Client: My target is a terminase from Mycolicibacterium, possibly just one domain of it: MNEVTIAKPPEPPAELRADGPGRRLWDSVVGVYRLRPDELRILEDACWTAEEIEYWRTEADECRRAGHGERIVRGSTGQRKLNPVLVRADKAAVEARQNRVALAGMLTKLGLPDIDEPAGETADSDSTQVAQSA

The starting nanobody is: QVQLAESGGGLVQAGGSLRLSCAASGRTFSIIRMGWFRQAPGKERDFVAGINLRINRTYYADSVKGRFTITRDNYKNTLYLQMDSLKPEDTAVYYCKGRVTDSDGTLSDYVWGQGTLVTVSS

The two are predicted to dock like this:
Amino acid sequence: MNEVTIAKPPEPPAELRADGPGRRLWDSVVGVYRLRPDELRILEDACWTAEEIEYWRTEADECRRAGHGERIVRGSTGQRKLNPVLVRADKAAVEARQNRVALAGMLTKLGLPDIDEPAGETADSDSTQVAQSA
Amino acid sequence: QVQLAESGGGLVQAGGSLRLSCAASGRTFSIIRMGWFRQAPGKERDFVAGINLRINRTYYADSVKGRFTITRDNYKNTLYLQMDSLKPEDTAVYYCKGRVTDSDGTLSDYVWGQGTLVTVSS
């Protein structure tokens, strides 16, 4: 029996936590599409990008909350400046946005639509056009 | 091109501790993830622990959680695996694995080290 007889469904990277956005993306894609090995490499990186997006979103929210609405604080020389924790929040928001762009690019390379979009648009009555669901 | 070199393996009694090192070298641009895998004789290579270096988040297999710890030297390009409360079933060759990007963000294949043997005697 040769290696060519193995036709198992692709398993996610073992490092990818079971309850995270990366695992959800992996499962949604491999549950619908069959990918070549090079495409699976791109999918893996997309899944890690999804984890990074969640991390940066969470970091931005936590930093904003820690700022307590104090947008201006005193610096080391007594000058007024933007609260450093809010500067960190803004930087995290930028990272999240940049990672969303990168994710979209990876999905485009795979020939996949934006998989994170809610299924609501595809469930619109127009998309079924015969109202059989109603 | 990144090269990974493991060290610190050896023979240790059950209940003991050992620290593995994975040194990364080369003139590459970025290592974005690193991790430890192990392979016991006749078994498949299993995930042990890893870190996403872009966000400094660590991950552990359930079998080692609470016993093994990933740490870094902030001044060296070296990842450590501290292994405490070692058991005979931890006996394996331990491999370091890295994921690398170039300066424009293009991903390469994974880079693997040569492995370091850890033997835990009872």

Where do they meet?

Consultant: On a largely acidic helical surface, where the target's Glu44, Asp45 and Glu52 lie among Arg41, Trp48, Tyr55 and Trp56, beside a loop carrying Ala14, Glu15 and Arg17. Numbering is sequential along each chain, not an antibody scheme. All structures and binding outcomes here are computed, not measured.

Client: What does changing the binder's Tyr110 to Phe do? This CDR3 residue lies against the target's Glu44 and hydrogen-bonds to it.

Consultant: Predicted affinity decreases sharply, and no reliable binding arrangement emerges. Phe lacks the hydroxyl, which suggests the hydrogen bond matters in this setting. The starting design remains our reference.

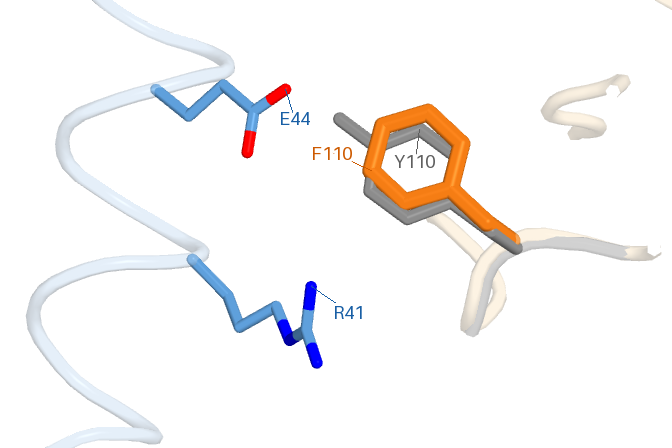
Binder Tyr110 to Phe, overlaid on the earlier pose, with the old side chain gray, the new one orange, and target Arg41 and Glu44 blue. The close-ups each come from a single predicted structure, whose polar contacts are dashed; a bond that most other predictions lack is treated as absent in the text.

Client: What about Asn52 to Tyr in CDR2 with Arg99 to Ile in CDR3? Asn52 hydrogen-bonds to target Glu52, and Arg99 forms a salt bridge with target Asp45.

Consultant: The pair is computed to be strongly unfavorable. The complex is too uncertain to read, but taking polar partners from these acids may be costly.

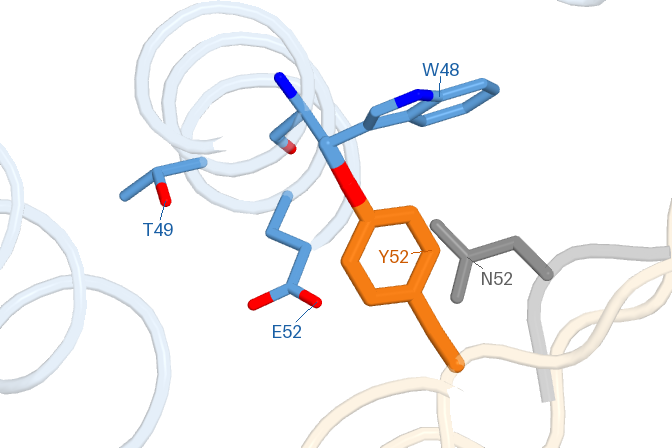
Binder Asn52 to Tyr, near target Trp48, Thr49 and Glu52.

Client: And Arg33 to Met with Tyr110 to His? Arg33, in CDR1, pairs with target Asp45 and rests on Trp48, while Tyr110 meets Glu44.

Consultant: Predicted affinity is far lower, with no dependable pose. Met cannot form the salt bridge, though either change could be responsible.

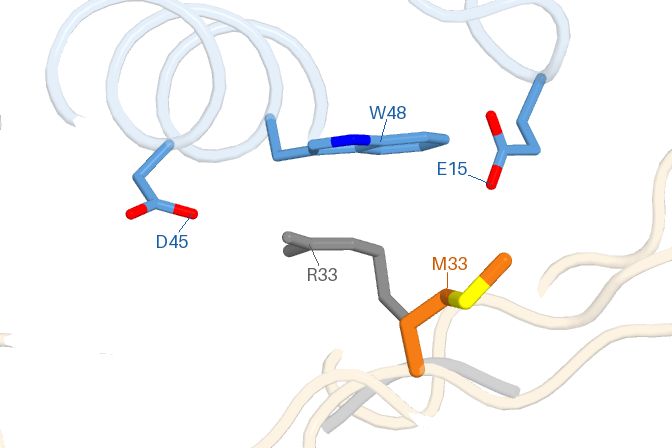
Binder Arg33 to Met, overlaid on the earlier pose near target Glu15, Asp45 and Trp48.

Client: Asp109 in CDR3 forms a salt bridge with target Arg41. How does Asp109 to Tyr fare?

Consultant: Predicted affinity increases, and this variant becomes the reference. Tyr109 makes no consistent contact with the target, so the contacts do not explain the gain.

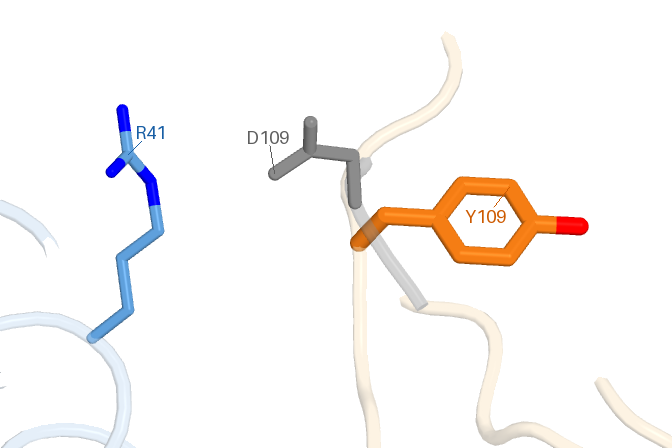
Binder Asp109 to Tyr, with target Arg41.

Client: With Tyr109 in place, what about Tyr110 to Phe, removing the hydroxyl directed at target Glu44?

Consultant: It is again predicted to impair binding severely, leaving the nanobody's placement uncertain. The neighboring Tyr apparently does not compensate.

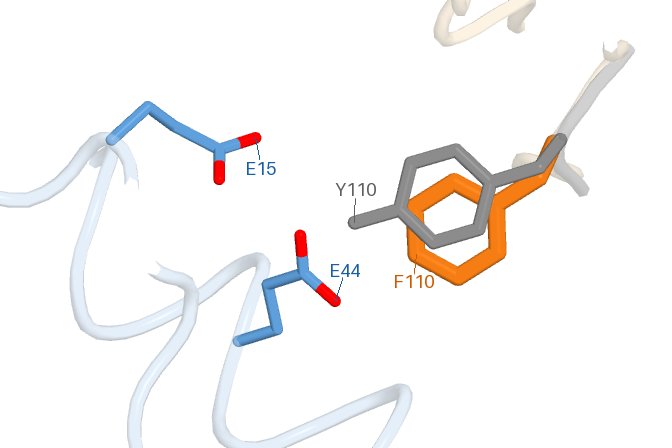
Binder Tyr110 to Phe, with target Glu15 and Glu44.

Client: What of Arg57 to Pro with Ser108 to Thr? Arg57, in CDR2, leans on target Tyr55 near the like-charged Arg17. Ser108, in CDR3, hydrogen-bonds to target Asp45.

Consultant: Predicted affinity decreases greatly, and no trustworthy pose results. Proline might distort CDR2 enough to outweigh any relief of charge repulsion, but its effect is not isolated.

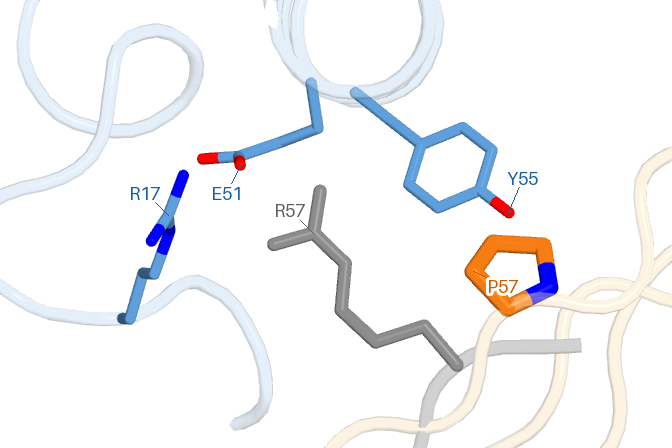
Binder Arg57 to Pro, near target Arg17, Glu51 and Tyr55.

Client: Suppose Ser108 to Thr comes with Leu107 to Pro instead? In the reference, Ser108 has that bond to Asp45, while Leu107 has no lasting target contact.

Consultant: This combination is computed to be favorable, and both changes carry forward. Pro107 rests against target Asp45, while Thr108 has no stable partner. Binder Tyr110 shifts its packing from Glu44 to Arg41, and binder Lys97 loses its salt bridge to Glu15. Proline may restrain CDR3 in a useful shape, though the credit belongs to the pair.

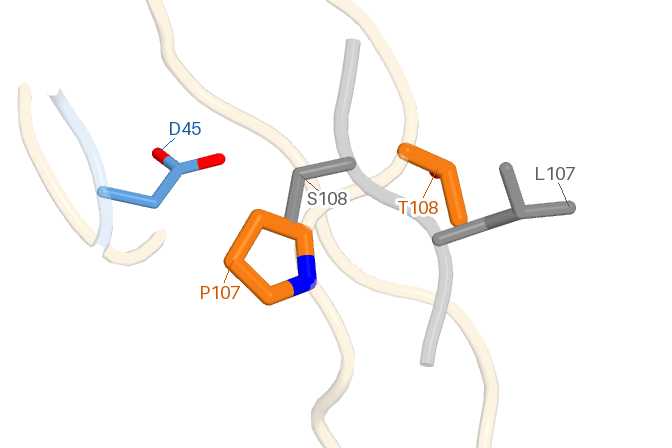
Binder Leu107 to Pro and Ser108 to Thr near target Asp45, with the old binder overlaid on the new pose.

Client: How about Arg99 to His with Tyr110 to Phe? Arg99 pairs with target Asp45, and Tyr110 now lies against Arg41 while hydrogen-bonding to Glu44.

Consultant: Predicted affinity is higher, making this the reference. His99 hydrogen-bonds to target Glu15, and Phe110 sits against Arg41 and Glu44. Glu15 also regains binder Lys97 and meets framework Phe37, while binder Arg33 adds a salt bridge to Glu52. Pro107 moves from target Asp45 to Ile42.

Since Phe110 alone is unfavorable in earlier backgrounds, its value seems to depend on its surroundings. This rearranged interface may make the hydroxyl dispensable.

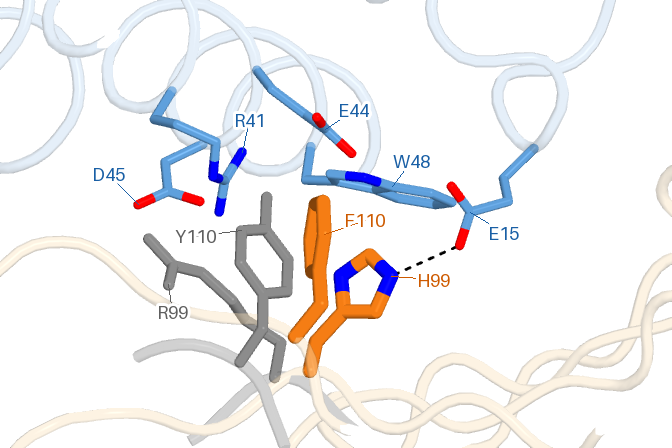
Binder Arg99 to His and Tyr110 to Phe, with target Glu15, Arg41, Glu44 and Asp45.

Client: What happens with Arg54 to Val and Tyr109 to His? Arg54, in CDR2, lies against target Glu52, and Tyr109 only grazes Arg41.

Consultant: Predicted affinity is much lower, and the model settles on no clear arrangement. Losing a positive charge near Glu52 is one plausible cause.

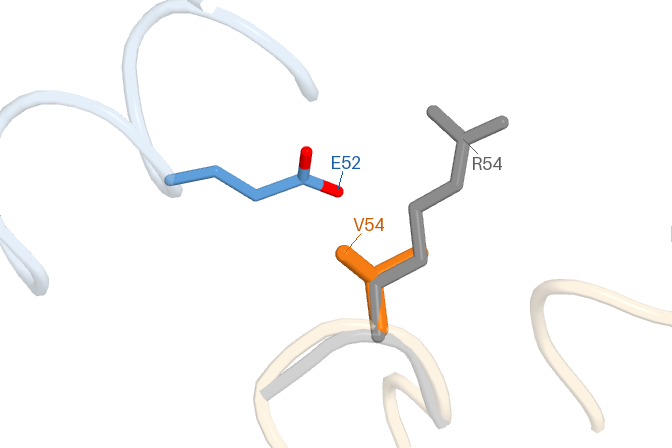
Binder Arg54 to Val, overlaid on the earlier pose beside target Glu52.

Client: And His99 to Arg with Phe110 to Asn? That replaces the hydrogen-bond partner of target Glu15 and the ring against Arg41 and Glu44.

Consultant: Predicted affinity decreases. Arg99 recovers the Asp45 salt bridge and hydrogen-bonds to the backbone of target Arg41, but sits near that residue's positive charge. Asn110 finds no steady partner. The binder also loses Arg33's bridge to Glu52, Pro107's contact with Ile42 and Thr108's backbone bond to Asp45. The restored bridge apparently cannot offset these costs.

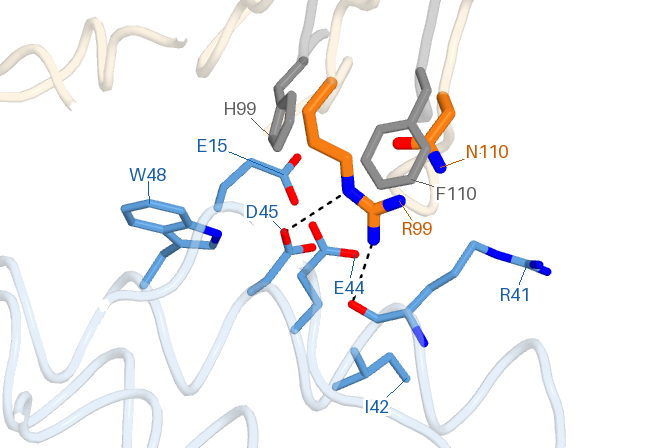
Binder His99 to Arg and Phe110 to Asn, with target Glu15, Arg41, Ile42, Glu44 and Asp45.

Client: In the reference, Thr108 nestles against target Asp45 and hydrogen-bonds to it and Arg41, with backbone bonds to both. What does Thr108 to Arg do?

Consultant: It is predicted to impair binding greatly, with no reliable pose. A long, positive side chain probably fits poorly here and may repel Arg41.

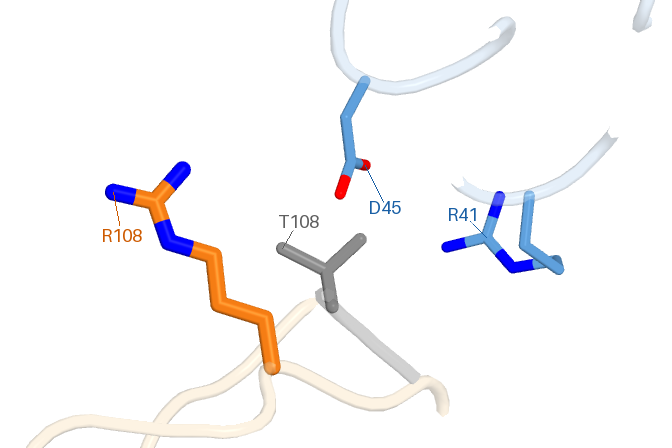
Binder Thr108 to Arg, overlaid on the earlier pose near target Arg41 and Asp45.

Client: What about Tyr59 to Met, where CDR2 rests on target Trp48?

Consultant: That change alone is computed to be highly unfavorable. No convincing complex emerges, suggesting that flexible Met cannot replace a flat ring against the tryptophan.

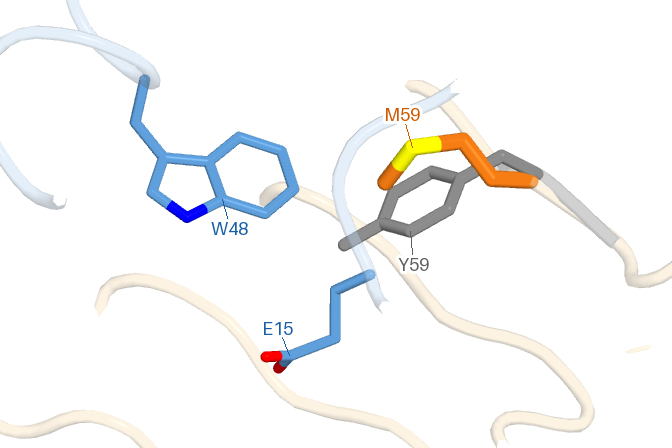
Binder Tyr59 to Met, overlaid on the earlier pose near target Glu15 and Trp48.

Client: And Lys97 to Asn with Thr108 to Lys? Within CDR3, Lys97 pairs with target Glu15, while Thr108 holds Arg41 and Asp45.

Consultant: Predicted affinity decreases steeply, and the pose is unresolved. Asn gives up the charge pairing, and Lys at 108 may fit as poorly as Arg seems to.

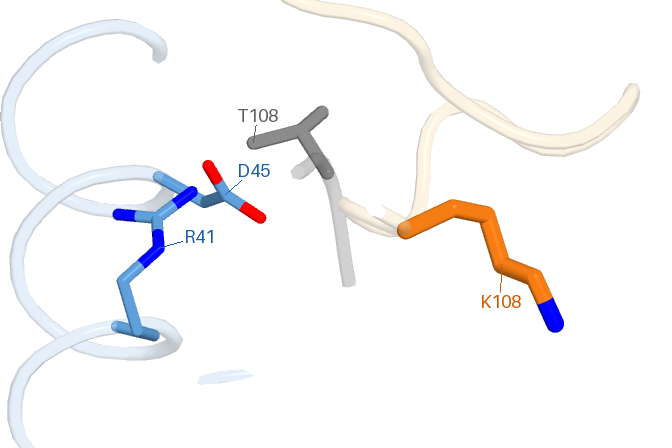
Binder Thr108 to Lys, overlaid on the earlier pose near target Arg41 and Asp45.

Client: How do Asn52 to His and Arg54 to Ser fare together? Both original residues contact target Glu52.

Consultant: They are predicted to impair binding severely. No dependable contacts can be read, but the result fits the idea that Glu52 favors a compact hydrogen-bond donor with a positive neighbor.

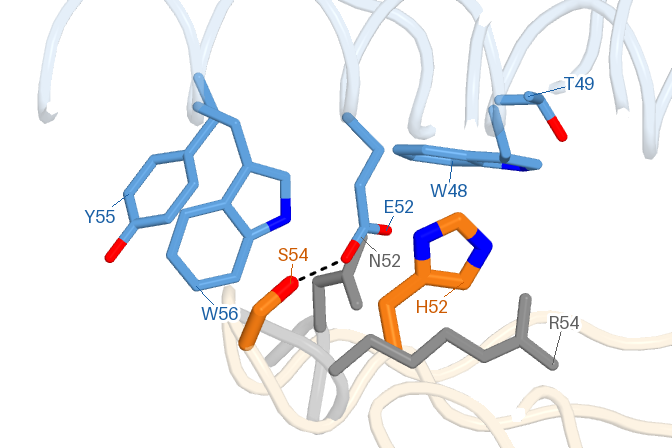
Binder Asn52 to His and Arg54 to Ser, near target Trp48, Glu52, Tyr55 and Trp56.

Client: What of His99 to Gln with Pro107 to Val? His99 hydrogen-bonds to target Glu15, and Pro107 touches Ile42.

Consultant: Predicted affinity is far lower, without a well-defined pose. Gln can hydrogen-bond and Val is nonpolar, so ring shape or backbone restraint may be what is missing.

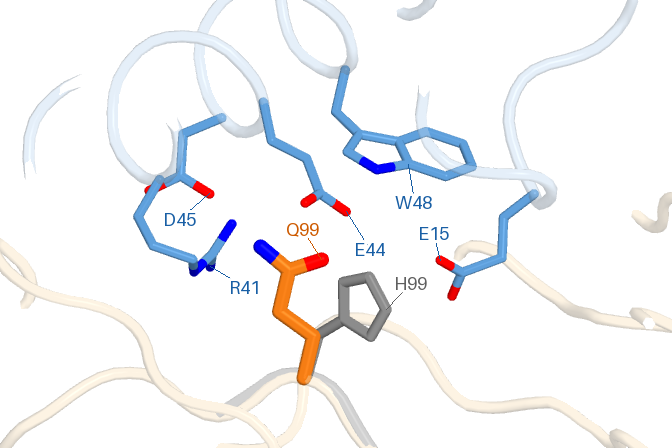
Binder His99 to Gln, overlaid on the earlier pose near target Glu15, Arg41, Asp45 and Trp48.

Client: And Pro107 to Arg with Phe110 to Leu, at the contacts with target Ile42 and with Arg41 and Glu44, respectively?

Consultant: The pair is computed to be very unfavorable. Arg107 has no consistent contact, and Leu110 reaches only Arg41. His99's bond to Glu15 and Thr108's backbone bonds also disappear, suggesting a wider disturbance of CDR3.

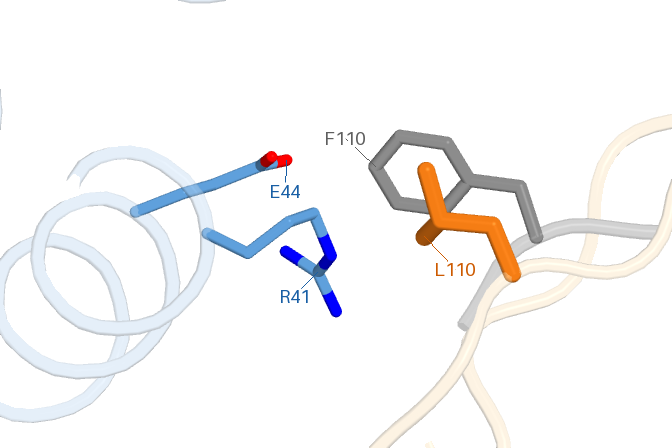
Binder Phe110 to Leu, with target Arg41 and Glu44.

Client: What about Ile55 to Gln with Phe110 to Ser? Ile55, in CDR2, sits against target Glu52, Tyr55 and Trp56, and Phe110 against Arg41 and Glu44.

Consultant: Predicted affinity decreases sharply, and placement is uncertain. Both changes make a nonpolar side chain polar, which probably weakens packing at one or both sites.

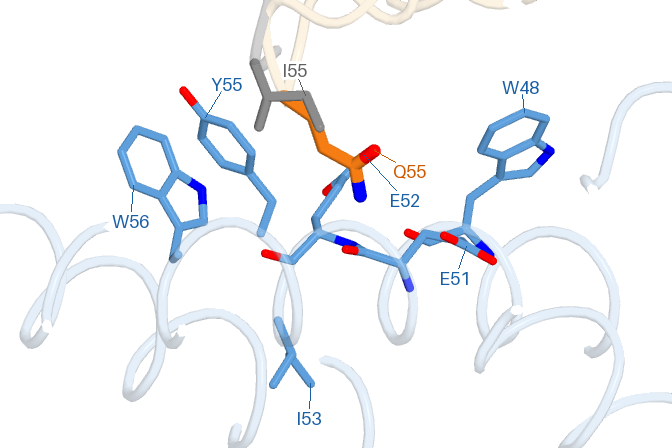
Binder Ile55 to Gln, overlaid on the earlier pose near target Glu52, Tyr55 and Trp56.

Client: Which design is best overall?

Consultant: The one combining Arg99 to His, Leu107 to Pro, Ser108 to Thr, Asp109 to Tyr and Tyr110 to Phe. Its predicted affinity is far higher than the start's, and its interface is modelled with confidence. Its sequence is: QVQLAESGGGLVQAGGSLRLSCAASGRTFSIIRMGWFRQAPGKERDFVAGINLRINRTYYADSVKGRFTITRDNYKNTLYLQMDSLKPEDTAVYYCKGHVTDSDGTPTYFVWGQGTLVTVSS

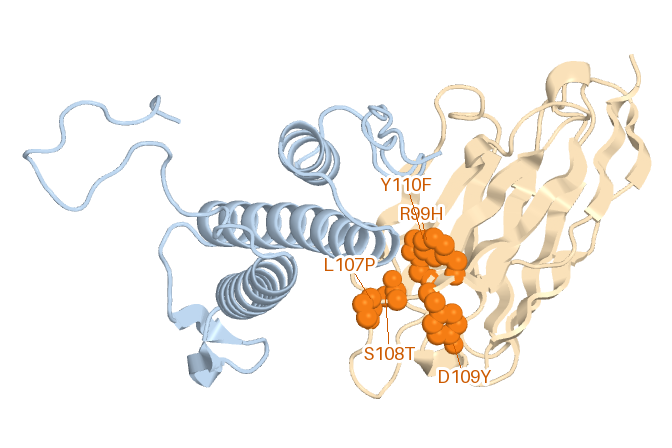
The final complex, with the target pale blue, the binder pale orange and side chains that differ from the start as orange spheres.

Client: So what does this target want from a binder?

Consultant: The predictions favor positive or hydrogen-bonding partners for its acids: binder Arg33 at Asp45 and Glu52, Asn52 and Arg54 at Glu52, and Lys97 and His99 at Glu15. They favor a ring at binder position 59 against Trp48, and retain nonpolar Ile55 against Tyr55 and Trp56, with framework Phe37 and Phe47 on the target's loop. In CDR3, they prefer rigid Pro107, small polar Thr108, Tyr over Asp at 109, and aromatic Phe110 alongside His99.

They disfavor long, positive side chains at 108, Met at 59, and removing Tyr110's hydroxyl without the accompanying CDR3 changes. Replacing the partners of Glu52, putting Pro at 57 or losing the ring at 110 also looks costly, though that evidence comes only from paired changes.